Side-chain edits in a nanobody designed against curlin

The target was curlin from Maritimibacter sp., and the sequence used may represent one domain of the protein. The site addressed by the binder, a nanobody (VHH), lay mostly on β-strands. All structures and binding outcomes described here were predicted by computation, and none was measured in an experiment.

Target sequence: MRQRFAKKGWVRAVLVAGALVAAVPATAGGSFGVTVTAQNGAERRAISRFLRAYSTGTAAAEVIQKGERNAAGIVQSGRDNRAVVSQQGSGHTAAVTQVGRGNRLGVFQFGKGTAVDVTQTGRQGATLVFLGGW

Starting nanobody: DVQLVESGGGLVQPGGSLRLSCAASESITDLYTTAWYRQGPGEQRELVAVILPQGIKAYADSVKGRFTISRDNAKNMVYLLMSNLRPEDTAVYYCNRDLEDPWGQGTQVTVSS

The two are predicted to dock like this:
């Protein structure tokens, strides 16, 4: 399932069926997490290009889901923020909050049962979060 | 379903080197996450190295500076170059794309005198 919400302006709440009503604990046998944060303008542009290539649209908030029992919510406050949440596999939950202006965030979940609650605050920030569980 | 076949394991002395190979039956392009995992005797499977989309690489702390992951998209291959091997690196090593089932058989690496 792919859901997109093109937004600008005040405050937006993006909910996908079964999403943010309750956090579901991760119960994978093993897990990993990798966070990549841009340290300069060139890295920010690279992360922005990656997010654009990964998604197929220009929506301010995009949720891409493959598999079962995946849930995601994106809340954006401020202008020109962009978030992509990609969930592949089963039992993933993501709660994403962006506050500020011009921020870029990608959350990528693989395998089984990962959970994340990410808040990005600032201006012109860019971060990728990768989570895998088994 | 992508199938991943691991090879290149063996018996090696401490301080030695090995290169593991992972052959994929389908594309493992820049939009997928491919990683090496290992499982020692009686232990849970743990991440060793990952190559994320766009070639971003990350490593477990225990192997940083000693192991290098790489990908050859033209050949649908992922490699793990292991240097300065230690007895605690002894494990079955697995390659997997996006943590999808099924896992391969793995390749045994044994570091021992």
């Amino acid at each position: 399932m792919r859901q997109r919400f093109a937004k600008k302006g005040w405050v937006r709440a993006v909910l996908v069926a079964g999403a943010l009503v309750a956090a579901v604990p991760a119960t994978a046998g093993g897990s990993f997490g990798v966070t990549v944060t841009a340290q300069n303008g060139a890295e920010r542009r690279a992360i922005s290009r990656f997010l654009r290539a990964y998604s197929t649209g220009t929506a301010a908030a995009e949720v891409i889901q493959k598999g079962e029992r995946n849930a995601a919510g994106i809340v954006q406050s401020g202008r020109d923020n962009r978030a992509v949440v990609s969930q592949q596999g089963s039992g993933h939950t993501a709660a994403v909050t962006q506050v500020g202006r011009g921020n870029r965030l990608g959350v990528f979940q693989f395998g089984k049962g990962t959970a994340v609650d990410v808040t990005q605050t600032g201006r012109q920030g860019a971060t990728l979060v990768f989570l895998g569980g088994w | 379903d992508v199938q991943l076949v691991e090879s290149g394991g063996g018996l090696v002395q401490p301080g030695g080197s090995l290169r593991l190979s992972c052959a994929a039956s389908e594309s493992i392009t820049d939009l997928y996450t491919t990683a090496w995992y290992r499982q020692g005797p009686g232990e849970q499977r743990e991440l060793v190295a990952v190559i994320l989309p766009q070639g971003i690489k990350a490593y477990a702390d225990s192997v940083k500076g000693r192991f290098t992951i790489s990908r050859d998209n033209a050949k649908n291959m992922v490699y793990l170059l292991m240097s300065n091997l230690r007895p605690e690196d002894t494990a079955v090593y697995y390659c997997n794309r996006d943590l999808e089932d099924p896992w391969g058989q793995g390749t045994q690496v044994t570091v021992s005198s």

Residues are numbered sequentially along each chain, not by an antibody scheme. In the starting model, all three of the nanobody's complementarity-determining regions (CDRs) met the target. Its framework also took part: Leu47 lay against target Phe32, Tyr37 lay against target Trp134, and Arg45 made a backbone hydrogen bond to that tryptophan. Each variant was made from, and compared with, the best design so far, called the parent.

1. The predicted outcome of Ile56Met, in CDR2, was a large loss of binding. Ile56 had rested against target Val36, whereas the variant could not be placed on the target with confidence. Methionine is also nonpolar, but it is longer, unbranched and more flexible, so shape probably mattered here. The parent was kept.

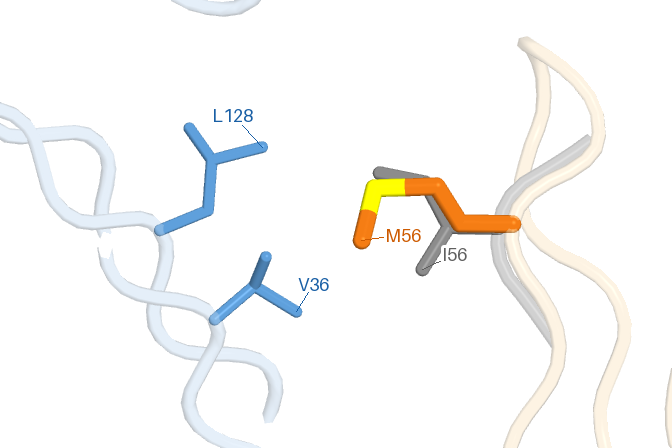
Ile56Met laid onto the parent's pose, with the old side chain in gray, the new one in orange, and target Val36 and Leu128 in blue. The close-ups each come from a single predicted structure, whose polar contacts are dashed; the description keeps to bonds found in a majority of the models.

2. Carrying Leu52Val in CDR2, the nanobody was predicted to bind more strongly than the parent. Valine kept the leucine's contacts with target Val34 and Phe130. Elsewhere, binder Thr33 and Val50 gained contact with target Phe32, while binder Gln54 left target Phe50. The shorter side chain may have let its neighbors settle closer to the strands. This variant became the parent.

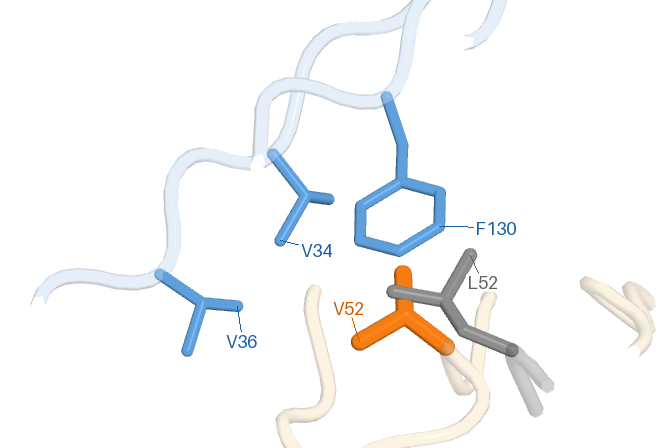
Leu52Val beside target Val34, Val36 and Phe130.

3. Against the parent, the CDR3 variant Leu99Gly lost heavily on predicted affinity. Leu99 had lain across target Phe110, Gly111, Gly132, Gly133 and Trp134, and without it no reliable binding mode emerged. Target glycines leave backbone exposed for a partner's side chain to cover, and removing the leucine presumably left this patch bare. The edit was discarded.

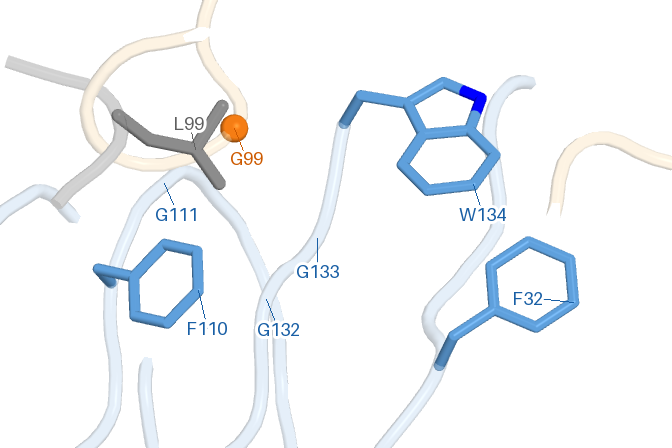
Leu99Gly with target Phe110, Gly111, Gly132, Gly133 and Trp134.

4. In the modelling, Asp98Gly in CDR3 appeared to compromise binding severely. Asp98, although charged, had packed against target Phe110; the variant's position on the target was uncertain. Glycine removes that packing surface and may also have loosened the loop beside binder Leu99. Asp98 was retained.

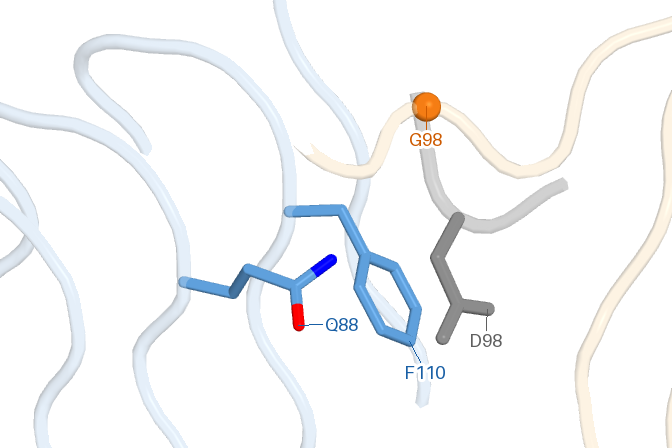
Asp98Gly laid onto the parent's pose, near target Gln88 and Phe110.

5. With Gln54Asp in CDR2, recognition of the target was expected to deteriorate sharply. In the parent, Gln54 touched target Val36 and Leu128, but the variant gave no convincing complex. Aspartate is shorter and negatively charged, and was probably costly to strip of water beside these nonpolar residues. The parent stood.

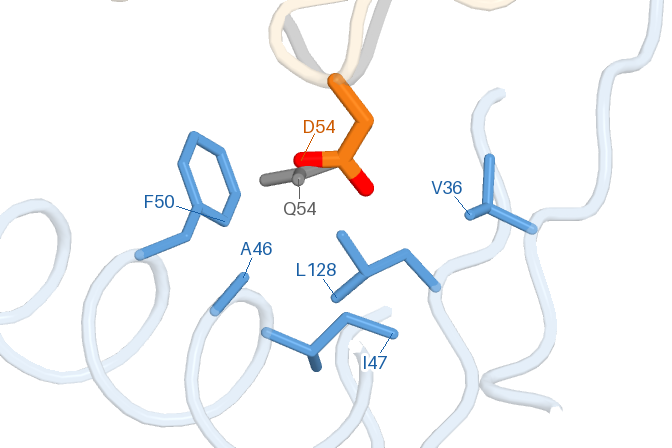
Gln54Asp laid onto the parent's pose, with target Val36, Ala46, Ile47, Phe50 and Leu128.

6. Owing to Leu99Ile in CDR3, the modelled complex weakened greatly. The nanobody shifted on the target. Ile99 still touched target Gly111, Gly133 and Trp134 and now reached Lys112, but it lacked the contacts with Phe110 and Gly132. Because the two side chains are isomers, the likely cause was isoleucine's branching nearer the backbone. Leucine stayed.

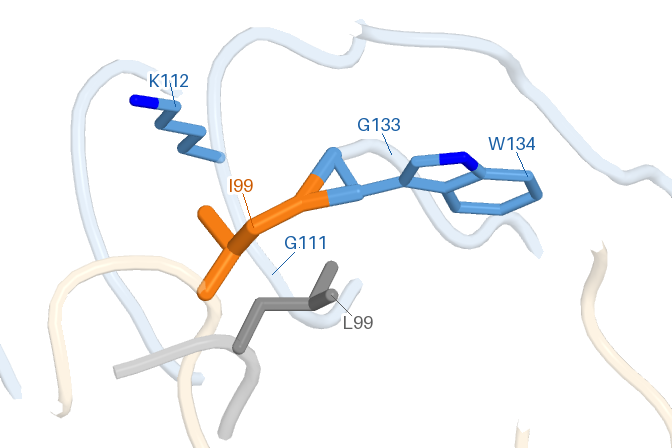
Leu99Ile with the parent laid onto the new pose, beside target Gly111, Lys112, Gly133 and Trp134.

7. The computed outcome of Ala58Gly in CDR2 together with Leu99Met in CDR3 was a large loss of binding. Ala58 had only grazed target Val34, whereas Leu99 had covered the patch between target Phe110 and Trp134. The variant had no dependable placement. Replacing the leucine was a plausible cause, given the earlier edits there, but neither change was tested alone. Both were dropped.

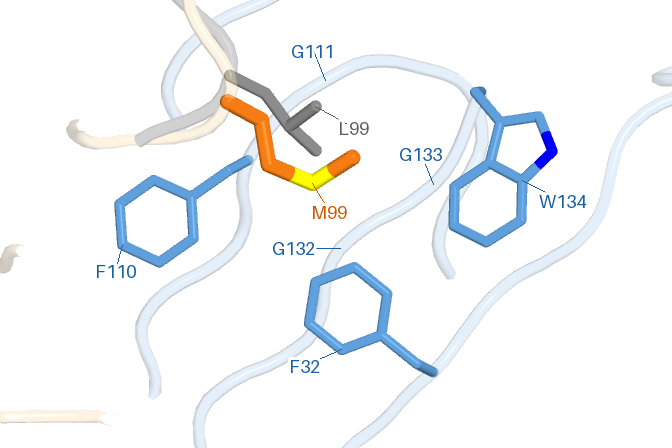
Leu99Met with target Phe32, Phe110, Gly111, Gly132, Gly133 and Trp134.

8. Carrying Thr33Val in CDR1, the nanobody was predicted to be a stronger binder than the parent. Val33 kept the threonine's contacts with target Phe32 and Phe110 and added Phe130, although binder Gln54 lost touch with target Leu128. Valine has nearly the shape of threonine, with a methyl group in place of the hydroxyl, which probably suited these aromatic rings better. The variant became the parent, now bearing Val33 and Val52.

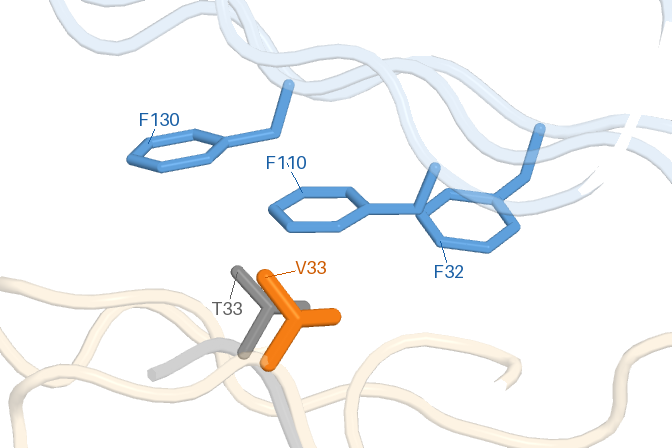
Thr33Val among target Phe32, Phe110 and Phe130.

9. Against this parent, the Val33Ser variant lost by a wide margin on predicted affinity. Where valine had met target Phe32, Phe110 and Phe130, serine yielded no trustworthy pose. Being smaller and polar, it probably left a gap and brought a hydroxyl back among the rings. Valine was kept.

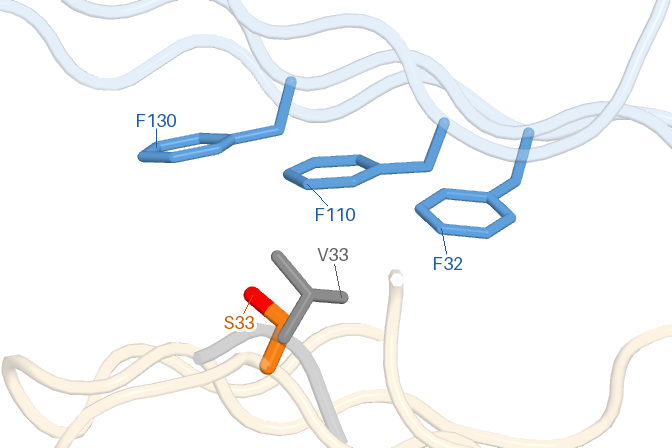
Val33Ser laid onto the parent's pose, among target Phe32, Phe110 and Phe130.

10. In the predictions, Val33Asp appeared to impair binding badly. The valine's packing against the target phenylalanines gave way to a complex too uncertain to interpret. In the parent's arrangement, a carboxylate would have faced nonpolar rings that could not offset its charge, a likely reason for the loss. The edit was rejected.

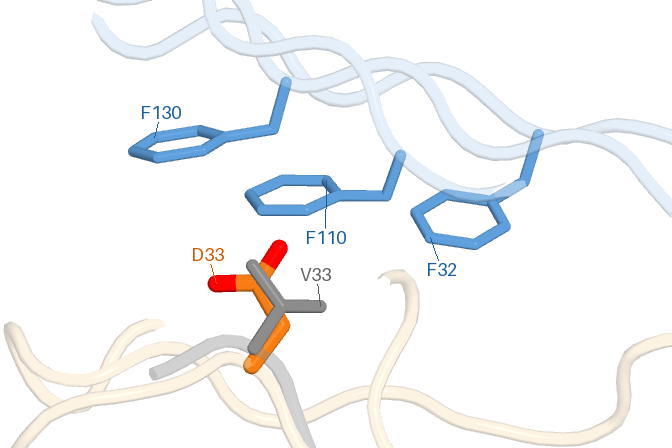
Val33Asp laid onto the parent's pose, facing target Phe32, Phe110 and Phe130.

11. With Val33Ser in CDR1 and Val52Leu in CDR2, recognition was expected to deteriorate greatly. The two valines had together contacted target Phe32, Val34, Phe110 and Phe130, and the variant found no well-defined position. Ser33 alone had already produced a large predicted loss, and restoring the original Leu52 did not rescue it. The parent was unchanged.

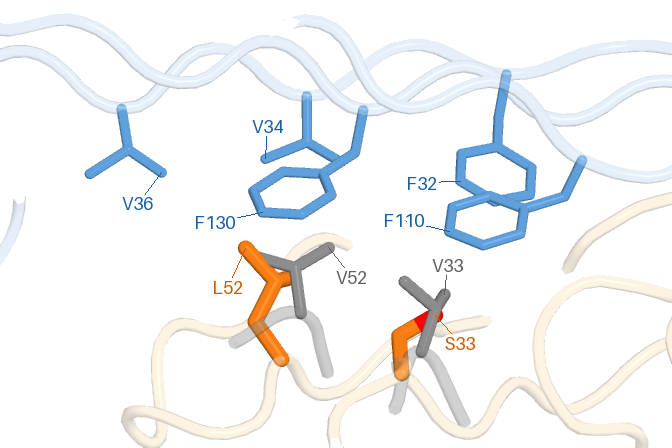
Val33Ser and Val52Leu laid onto the parent's pose, with target Phe32, Val34, Val36, Phe110 and Phe130.

12. Owing to Val52Ile and Ile56Phe, both in CDR2, the modelled complex weakened markedly. Residue 52 kept target Phe130 but exchanged Val34 for Val36. Phe56 still touched target Val36 and also reached Glu43. Both edits added bulk and may have crowded the loop against the strand, although their effects could not be separated. Neither was carried forward.

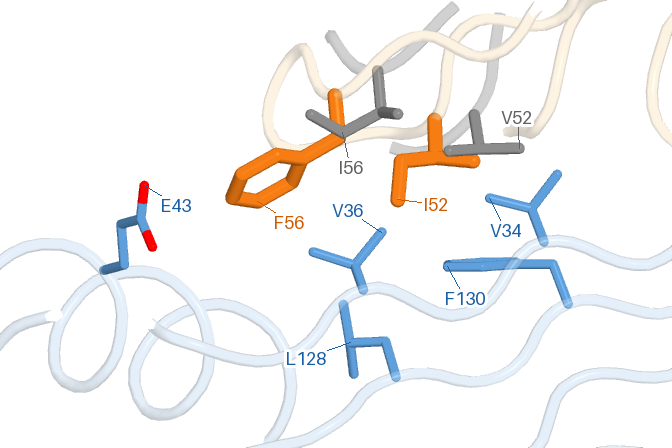
Val52Ile and Ile56Phe beside target Val34, Val36, Glu43, Leu128 and Phe130.

13. The predicted outcome of Val52Pro was a large loss of binding. Val52 had sat against target Val34 and Phe130, whereas the variant could not be reliably positioned. Proline is close to valine in size, but it restricts the backbone and lacks an amide hydrogen. Directly before binder Pro53, it may have distorted CDR2. Val52 remained.

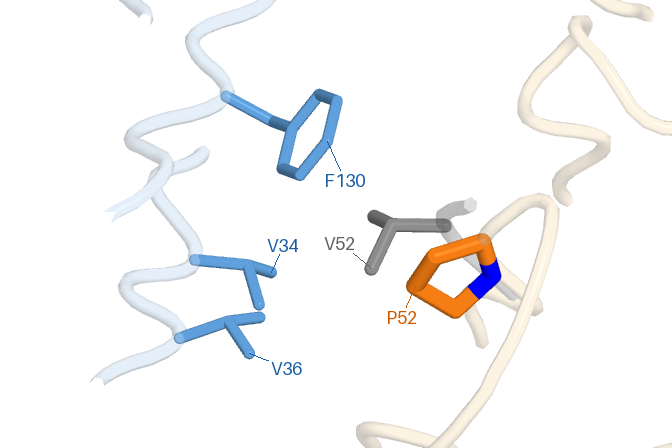
Val52Pro laid onto the parent's pose, near target Val34, Val36 and Phe130.

14. Carrying Leu31Pro in CDR1 and Ile56Val in CDR2, the nanobody was predicted to bind more tightly than the parent. Leu31 had packed against Phe50 in a target helix, which Pro31 only brushed. Val56 preserved the contact with target Val36, and binder Gln54 gained packing on that same residue. The contacts did not clearly explain the gain. Proline may have stiffened CDR1, or the smaller valine may have eased the fit of CDR2, but neither edit was isolated. Both were adopted.

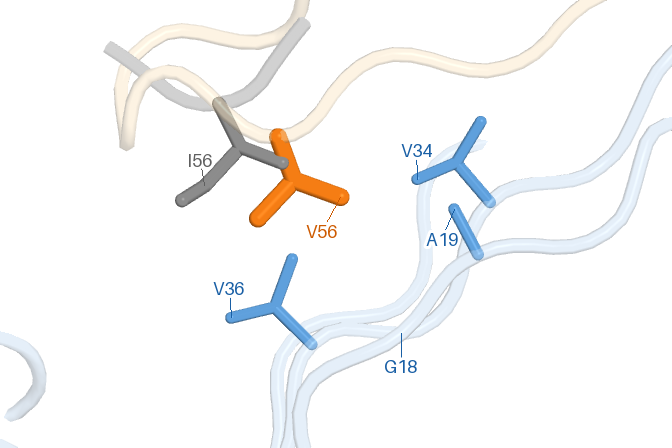
Ile56Val with target Gly18, Ala19, Val34 and Val36.

15. Against the new parent, the CDR3 variant Asp98Tyr lost heavily on computed affinity. Asp98 had lain against target Phe110, and no credible complex was obtained with tyrosine. An aromatic ring can pair well with phenylalanine, but here it may have lacked room. Since glycine had also fared poorly, aspartate's size or polarity probably helped the loop to fit. The parent was kept.

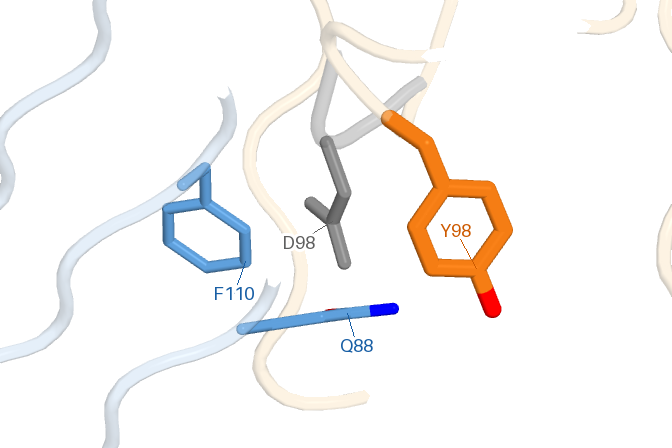
Asp98Tyr beside target Gln88 and Phe110.

The best design overall was variant 14, which carried Leu31Pro, Thr33Val, Leu52Val and Ile56Val. It was predicted to bind far better than the starting nanobody, and its interface was modelled with confidence.

Final nanobody: DVQLVESGGGLVQPGGSLRLSCAASESITDPYVTAWYRQGPGEQRELVAVIVPQGVKAYADSVKGRFTISRDNAKNMVYLLMSNLRPEDTAVYYCNRDLEDPWGQGTQVTVSS

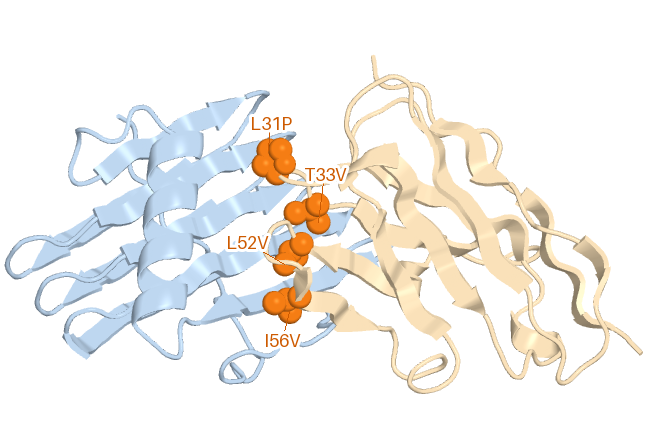
The whole final complex, with the target in pale blue, the binder in pale orange, and the side chains that differ from the start as orange spheres.

Against this largely nonpolar site, the predictions favored compact, branched, hydrophobic side chains in CDR1 and CDR2. Valine served best among the residues tried at binder position 33, facing target Phe32, Phe110 and Phe130, and at position 52, facing target Val34 and Phe130. Valine at 56, facing target Val36, was favored in combination with Pro31. Nearby, binder Pro53 met target Phe50 and Phe130, and the neutral Gln54 met target Val36 and Leu128.

In CDR3, the predictions favored keeping Asp98 against target Phe110 and Leu99 across the glycine-rich patch beside target Trp134. Other contacts in the final model were never tested by an edit: binder Glu100 hydrogen-bonded to target Gln88, binder Tyr37, Arg45 and Leu47 engaged target Trp134, and binder Leu47 and Val50 covered target Phe32.

The predictions disfavored polar or charged residues at binder position 33, aspartate at 54, proline at 52, and side chains larger than valine at 52 or longer than isoleucine at 56. They also disfavored every variant that replaced Asp98 or Leu99. Hydrophobicity alone did not appear sufficient, since even exchanging Leu99 for its isomer brought a large predicted loss.